# Teaching a three-helix minibinder to hold an acidic, greasy surface

The surface to be covered lies on a phosphopantetheine-binding protein from Verrucomicrobiae. It mixes two characters: acidic residues that carry negative charge, and a greasy patch of aliphatic and aromatic side chains.

Target sequence: MTQSLSEVEAVVRPHLKLLSPEDTLTPEQSLGEAGLDSMASIDLLLDLEERFGVTIDDDNLTENSFATLAEIQNLIELSR

On the target, D43, D47, E49, E50, D58, D59 and E63 supply the charge, while I42, L45, L46, L61 and F66 supply the grease. The binder is a 72-residue minibinder of three helices.

Starting binder sequence: QSRRRSRRNREIRERLAERLEDRIESLREQGRDDRSERIIDRLERLLDRLENDPDDEEFIRVLASFLGIPIQ

Structure prediction before any mutation:
Amino acid sequence: MTQSLSEVEAVVRPHLKLLSPEDTLTPEQSLGEAGLDSMASIDLLLDLEERFGVTIDDDNLTENSFATLAEIQNLIELSR
Amino acid sequence: QSRRRSRRNREIRERLAERLEDRIESLREQGRDDRSERIIDRLERLLDRLENDPDDEEFIRVLASFLGIPIQ
Repeated sequence: MTQSLSEVEAVVRPHLKLLSPEDTLTPEQSLGEAGLDSMASIDLLLDLEERFGVTIDDDNLTENSFATLAEIQNLIELSR
Repeated sequence: QSRRRSRRNREIRERLAERLEDRIESLREQGRDDRSERIIDRLERLLDRLENDPDDEEFIRVLASFLGIPIQ
């Protein structure tokens, strides 16, 4: 089942240090430019697993997996 | 040529391992709750994979991206 991008955003947004609450976050927008903290990437990975009930396999990770909401959505779908 | 690539890969792997070990140590000093233990377990599995797949350049690149370590 494909989860909505708004659900993915809800998990990701607390990790974005440069994005204000009024800012929109599009599916193709760079999360790194929005302030995604690289040291928090393992925390985000675990938050995603807990929220969506999946186990994300290290073999499915790429250097772009956390680049955008769309990439994270794809990663979750591959992990189902 | 191949020795120089192997030495560079070893240096990158050592930096990644050090970053992972520092994170694990920091979490252990902060206390033991279920979430910290899950993070530690994940970090230890990443360390184990780093040791067991020393030539997996793709994995090294992915991990470096996650840990914010520039690759050369």

In the starting model, binder R23, R35, R38, R42, R49 and R61 pair with the target's acids, and binder F66 packs on target S41, L61 and F66. Every structure and every verdict on binding below comes from computation; nothing here has been measured.

Each step tries one or more mutations on the best design so far, the baseline. Try to guess each result before reading the answer.

## Step 1: R19E, R35F, S65R

Q: One mutation falls on each binder helix: R19E on helix 1, R35F on helix 2, S65R on helix 3. What happens to the complex?

A: It is predicted to bind more weakly, so the baseline stays. The model finds no reliable placement, so the new contacts cannot be read. Before, R35 forms salt bridges with target D43 and D47, R19 packs on M39 and S65 on E63. A likely factor is that uncharged F35 cannot replace those salt bridges.

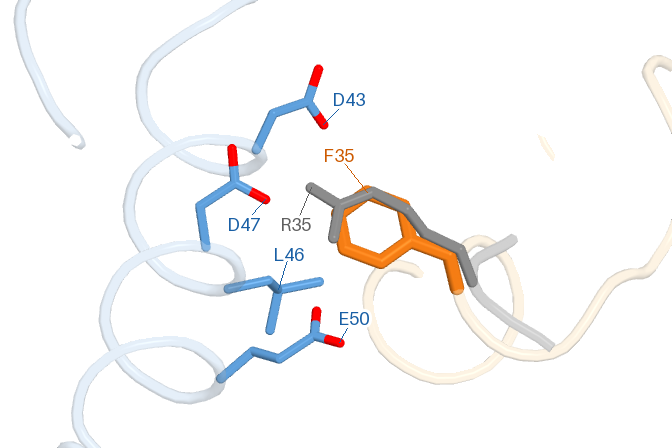
Binder R35F, old side chain gray and new one orange, with target D43, L46, D47 and E50 in blue. Dashes in these pictures mark polar contacts in a single prediction; the description keeps to bonds found in a majority of the models.

## Step 2: R38N, F66M, G68M

Q: R38N sits on helix 2, F66M on helix 3 and G68M in the loop after it. Does the binder gain or lose?

A: Neither; the prediction is about level, and the baseline is kept. N38 loses R38's salt bridge with target E50 and only grazes L46. M66 still packs on target F66 but leaves S41 and L61. M68, however, reaches target L36, D37 and S38. Perhaps the added greasy contact offsets the losses.

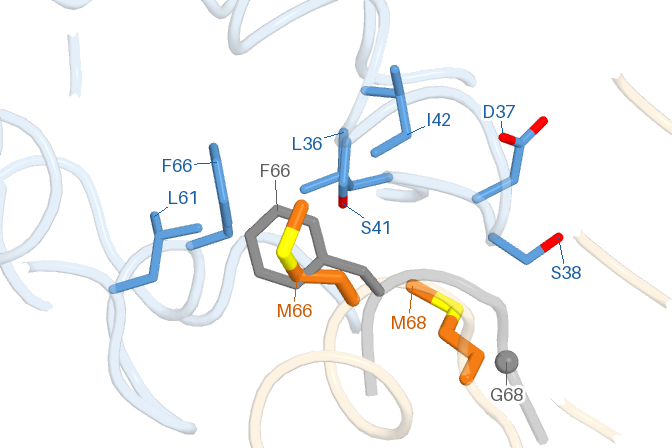
Binder F66M and G68M near target L36, D37, S38, S41, I42, L61 and F66.

## Step 3: R42Y, R49Q

Q: Two helix 2 arginines become uncharged: R42Y and R49Q. Can polar, neutral side chains do their work?

A: The pair comes out behind in the prediction, and the baseline is unchanged. Again the pose is too uncertain to read. In the baseline, R42 pairs with target E49 and D58, packs on L45 and hydrogen-bonds to the backbone of I56, while R49 pairs with D59. Losing two positive charges opposite these acids probably hurts.

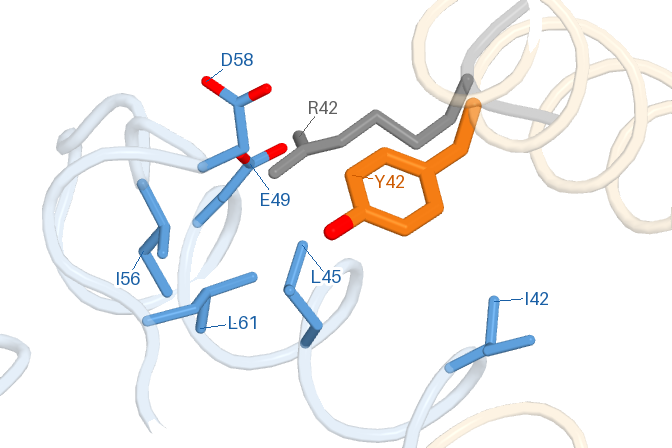
Binder R42Y near target I42, L45, E49, I56, D58 and L61.

## Step 4: L46F, R49T

Q: Helix 2 changes again, with L46F adding an aromatic ring and R49T removing a charge. What is the net effect?

A: The complex is predicted to bind more tightly, and this design becomes the baseline. L46 hardly meets the target, whereas F46 packs on target D58 and L61. T49 gives up the salt bridge with D59 but hydrogen-bonds to D58 and packs on it. R35 and R42 now also pack on target L46, though R42 loses E49. The larger ring plausibly covers more greasy surface, but the two mutations are not separated.

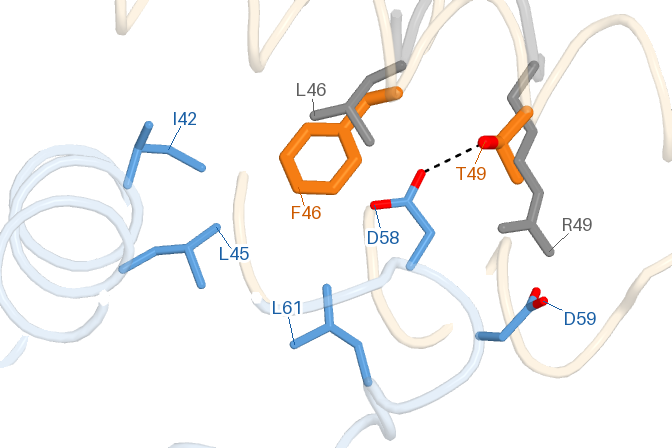
Binder L46F and R49T near target I42, L45, D58, D59 and L61.

## Step 5: R35F, F59I, R61L

Q: R35F returns on helix 2, joined by F59I and R61L on helix 3. Does a greasier binder do better here?

A: No: the modelled interface deteriorates, and the baseline holds. F35 packs on target D43 but loses the salt bridges with D43 and D47. I59 merely grazes D58, and L61 loses R61's salt bridge with target E63. Binder L67 gains packing on I42. Trading charge for grease beside acids is the probable weakness.

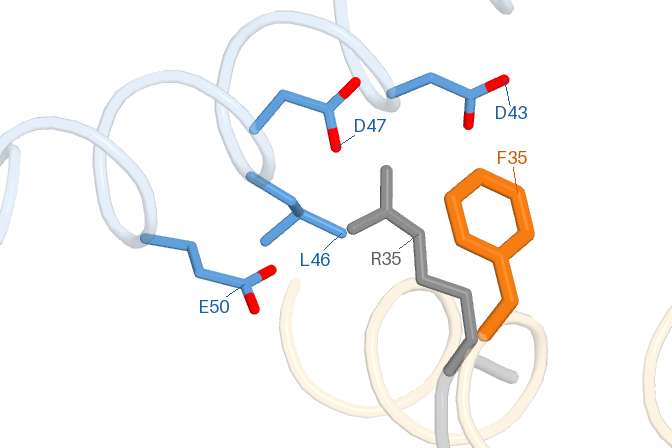
Binder R35F near target D43, L46, D47 and E50.

## Step 6: E58K, V62A

Q: On helix 3, E58K reverses a charge and V62A trims a side chain. Which way does the prediction move?

A: The mutations are predicted to stabilize the complex, and both carry forward. E58 scarcely touches the target, while K58's side chain hydrogen-bonds to the backbone of target D59. A62 keeps V62's packing on L61 and T62. A positive side chain plausibly suits this acidic stretch better, though V62A may also contribute. One blemish appears: binder D56 now lies close to D59, like charge near like.

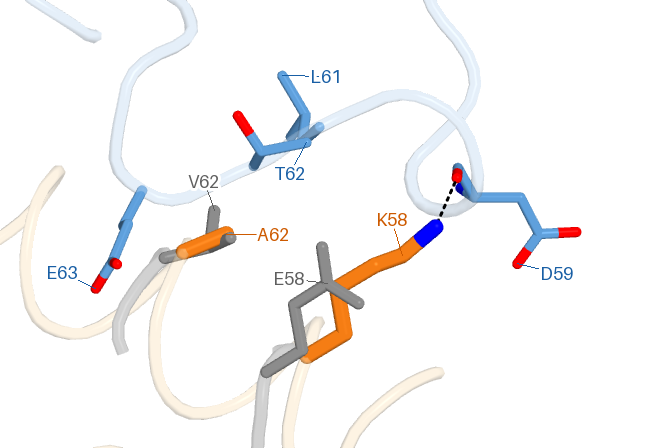
Binder V62A and E58K near target D59, L61, T62 and E63.

## Step 7: A62Q, S65Y

Q: Two small helix 3 residues grow, through A62Q and S65Y. Is there room for them?

A: The pair is predicted to bind much more weakly, so the baseline remains. Q62 keeps target T62 but loses L61. Y65 still packs on E63, without S65's hydrogen bond to that residue's backbone. Elsewhere, R35 loses its hydrogen bond to the backbone of D43 and its packing on L46. The added bulk may disturb a close fit.

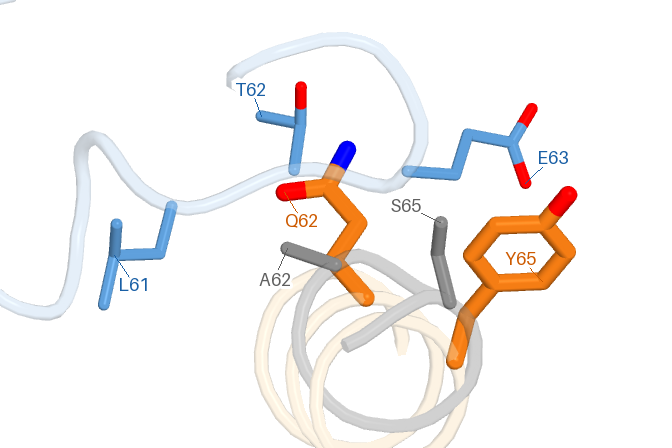
Binder A62Q and S65Y near target L61, T62 and E63.

## Step 8: R23Q, F59W

Q: R23Q removes a charge from helix 1, and F59W enlarges an aromatic on helix 3. Does the larger ring pay?

A: Together they are predicted to destabilize the complex, and neither is adopted. W59 does add target L61 to the existing packing on D58, and Q23 still packs on M39. But K58 loses its hydrogen bond to the backbone of D59, and R61 its packing on E63. Losing R23's charge may also count against an acidic target.

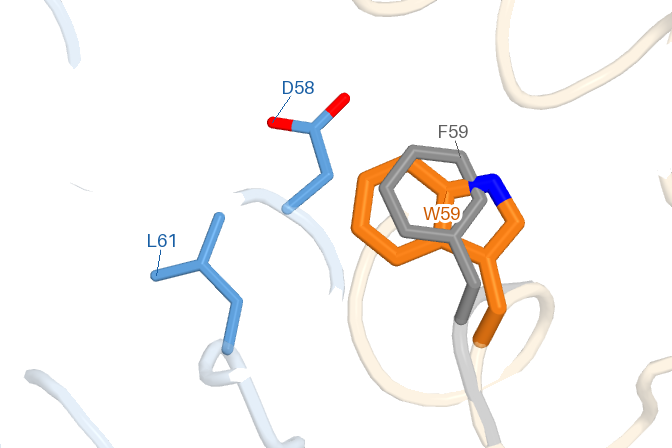
Binder F59W near target D58 and L61.

## Step 9: R42K, F46Y

Q: Both helix 2 mutations look conservative: R42K keeps the charge, F46Y keeps the ring. Are they harmless?

A: Far from it; the modelled interface deteriorates sharply, and the baseline stands. K42 pairs with target E49 but loses the D58 salt bridge, the hydrogen bond to the backbone of I56, and packing on L45 and L46. Y46 keeps D58 and L61 and adds I42. K58 also loses its hydrogen bond to D59. Positive charge alone seems not to replace what arginine does at 42.

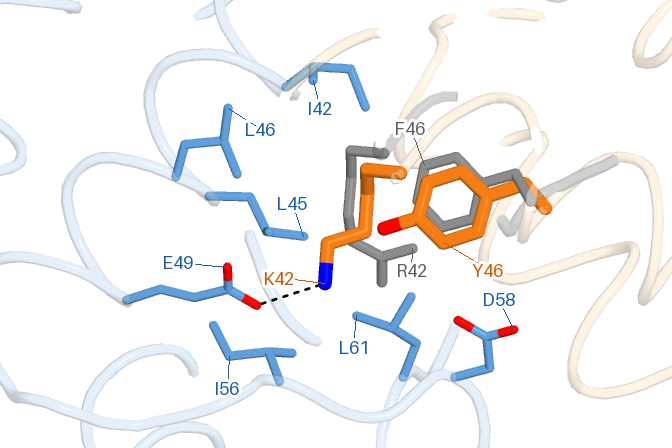
Binder R42K and F46Y near target I42, L45, L46, E49, I56, D58 and L61.

## Step 10: R4E, S6R, I39K

Q: R4E and S6R lie on helix 1, while I39K puts a charge on helix 2. What does the trio do?

A: It comes out ahead in the prediction and becomes the baseline. Positions 4 and 6 have no steady target contact before or after. K39 keeps packing on target L46, adds I42 and forms a salt bridge with D43. R23 moves from M39 to S38, hydrogen-bonding to its backbone. K39's charge is a reasonable explanation, but not an isolated one.

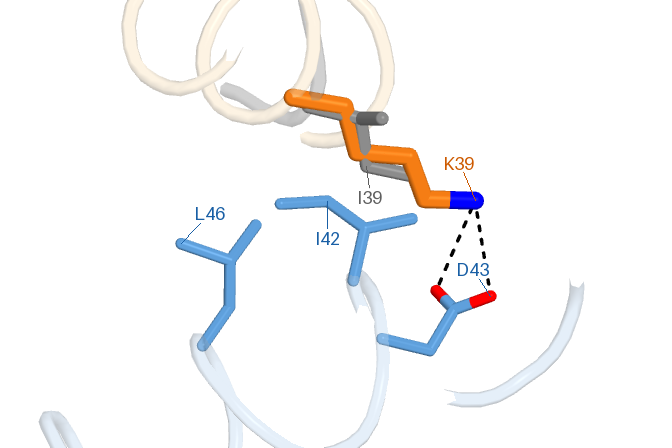
Binder I39K near target I42, D43 and L46.

## Step 11: L43K, F66H, L67A

Q: L43K on helix 2 repeats the idea of adding charge, while F66H and L67A alter helix 3. Does it work again?

A: This time the complex is predicted to bind far more weakly, and the baseline stays. K43 gains a salt bridge with target D43 but gives up I42. H66 loses S41, I42 and L45, though it hydrogen-bonds to the backbone of T62. A67 loses L67's backbone hydrogen bond to S38, and R23 leaves S38 too. Lost greasy contact probably outweighs the new polar ones.

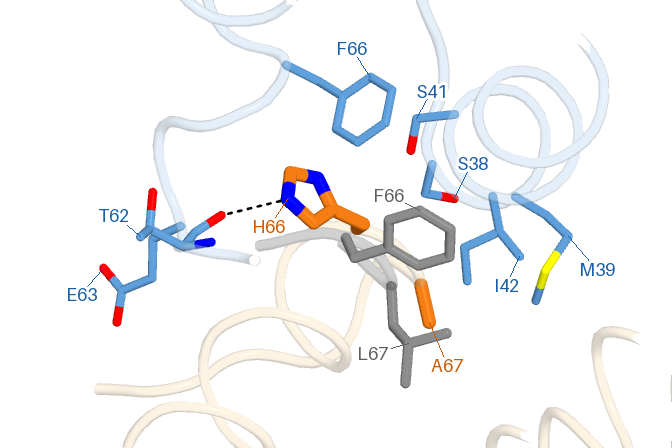
Binder F66H and L67A near target S38, M39, S41, I42, T62, E63 and F66.

## Step 12: R35K, R42K, F46Y

Q: R42K and F46Y return on the newer baseline, now with R35K, all on helix 2. Does the new background rescue them?

A: It does not: the trio falls far behind in the prediction and is dropped. K35 keeps target D47 but loses D43 and L46. K42 swaps D58 for E49 and loses the hydrogen bond to the backbone of I56. Y46 no longer packs on L45. As before, equal charge seems a poor substitute for arginine's larger polar group.

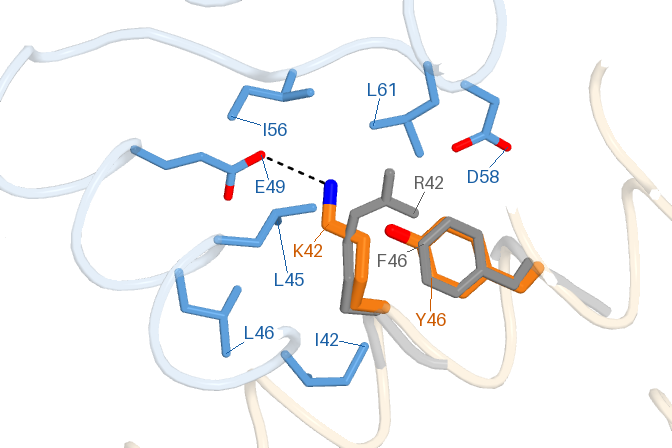
Binder R42K and F46Y near target I42, L45, L46, E49, I56, D58 and L61.

## Step 13: R38K, F66L, L67I

Q: Now three like-for-like swaps: R38K on helix 2, F66L and L67I on helix 3. Is similar good enough?

A: The prediction says no, by a wide margin, and the baseline is retained. K38 loses the salt bridge with target E50. L66 keeps S41, I42 and F66 but not L45. I67 retains its backbone hydrogen bond to S38 and even adds I42, yet R23 loses S38 altogether. L66's smaller, non-aromatic side chain may cover the greasy patch less well.

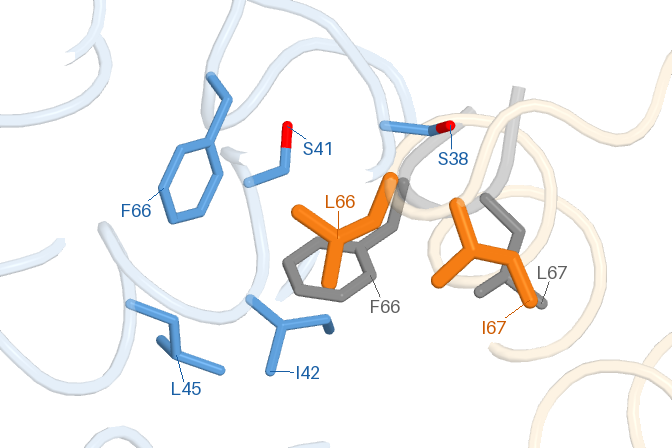
Binder F66L and L67I near target S38, S41, I42, L45 and F66.

## Step 14: R32E, I71V

Q: R32E and I71V both lie in loops, with no steady target contact. Can they matter?

A: The modelled interface deteriorates, so the baseline persists. Neither new residue touches the target either; the only listed loss is R23's packing on target S38. The contacts do not really explain this result.

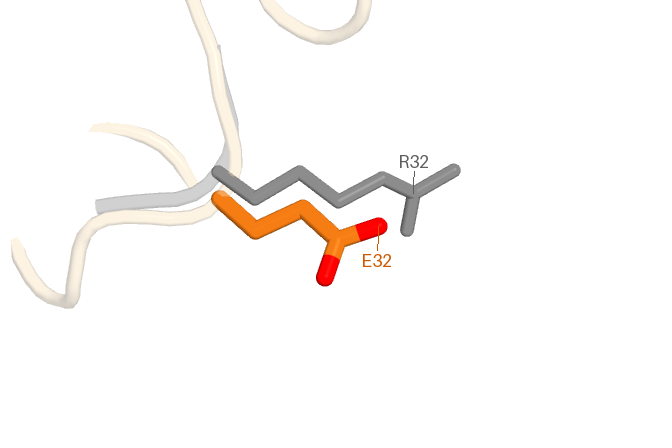
Binder R32E, with no target residue close enough to be drawn.

## Step 15: F66A, L67E

Q: On helix 3, F66A removes a ring and L67E introduces a negative charge. How much does the binder depend on them?

A: Heavily, it seems: the complex is predicted to be strongly destabilized, and the baseline survives. A66 only brushes target S38 and S41, losing I42, L45 and F66. E67 loses the backbone hydrogen bond to S38. R35 also loses its hydrogen bond to the backbone of D43. Alanine is probably too small to fill the ring's place.

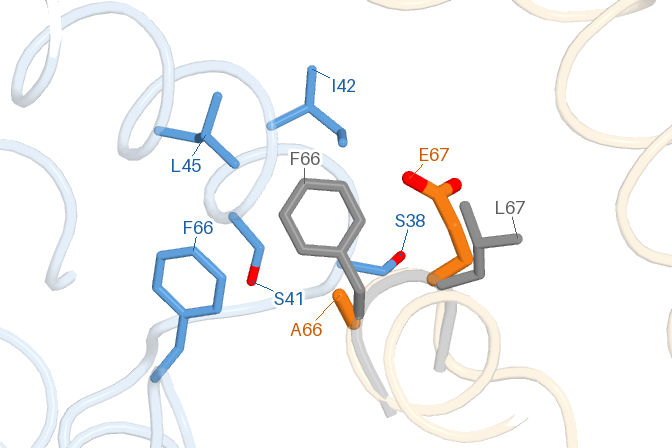
Binder F66A and L67E near target S38, S41, I42, L45 and F66.

## Step 16: E51R, D53H

Q: E51R, at the end of helix 2, and D53H, in the next loop, both remove negative charge. Does an acidic target reward that?

A: The prediction barely moves, and the baseline is kept. D53 lies near target D59, like charge near like, and H53 ends that. But neither new side chain makes a steady contact, which may be why little changes.

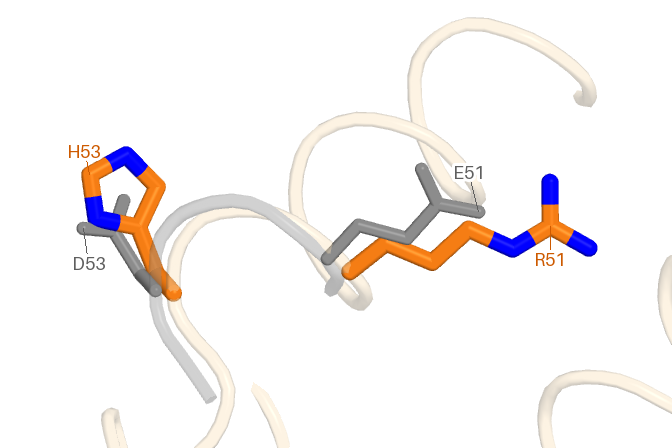
Binder D53H and E51R, with no target residue close enough to be drawn.

## Step 17: R23G, T49A

Q: R23G on helix 1 and T49A on helix 2 cut two side chains back. Can the interface spare them?

A: The pair is predicted to bind much more weakly, and the baseline stays. G23 loses every contact R23 makes with target S38, including hydrogen bonds. A49 only grazes D58, where T49 hydrogen-bonds and packs. L67's backbone hydrogen bond to S38 disappears too. Neither small, nonpolar replacement can offer a side-chain hydrogen bond, a likely cause.

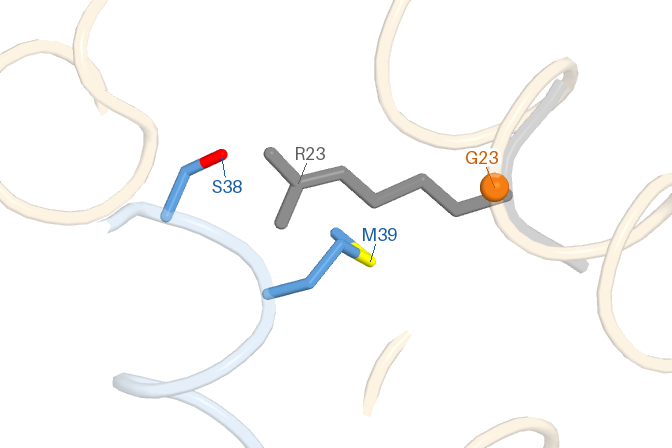
Binder R23G near target S38 and M39.

## Step 18: L43F, D56N

Q: L43F brings an aromatic ring to helix 2, and D56N neutralizes a loop acid. What follows?

A: The complex is predicted to bind more tightly, and both mutations join the baseline. F43 packs on target I42, as L43 does. N56 makes no steady contact, but it removes the like charge near D59. R23 loses packing on S38 while keeping its hydrogen bonds. Relief of repulsion is a plausible reason; the ring may help as well.

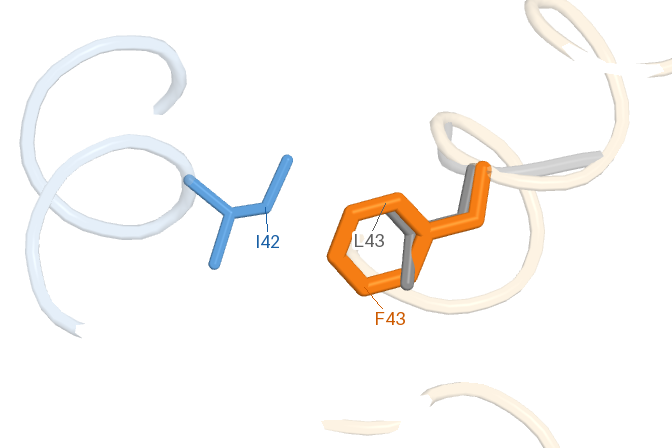
Binder L43F near target I42.

## The best design

The design from step 18 is the overall best, and it is predicted to bind far more tightly than the start.

Final binder sequence: QSRERRRRNREIRERLAERLEDRIESLREQGRDDRSERKIDRFERFLDTLENDPDNEKFIRALASFLGIPIQ

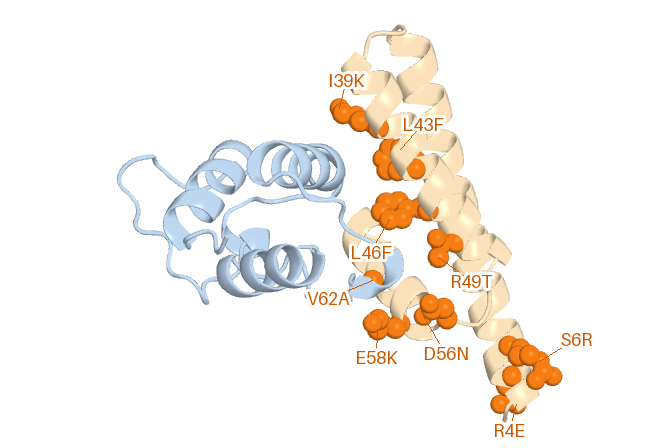
The whole final complex, target pale blue and binder pale orange, with side chains that differ from the start as orange spheres.

## What this target wants from a binder

The predictions favor positive side chains facing the target's acids, with the right one at each place. At binder 35 and 42, arginine is favored: phenylalanine or lysine at 35, and tyrosine or lysine at 42, all appear in weaker designs, though always with other mutations. R23 and R61 also look worth keeping, while lysine is favored at 39 and 58. R38 is less clear, since R38N sits in a level step and R38K in a much weaker one.

The greasy patch favors aromatics. Phenylalanine is the predicted choice at 46 and 43, and at 59 both isoleucine and tryptophan accompany losses. F66 looks central: histidine, leucine and alanine all come with large predicted losses, although methionine is level in an earlier background. L67 is best left alone.

Small residues suit the close spots: A62, S65 and T49, where threonine is favored over arginine.

What to avoid is bulk at 62 and 65, and acids near target D59, though removing D53 changes little. Since nearly every step combines mutations, these are leanings to test one at a time, not settled rules.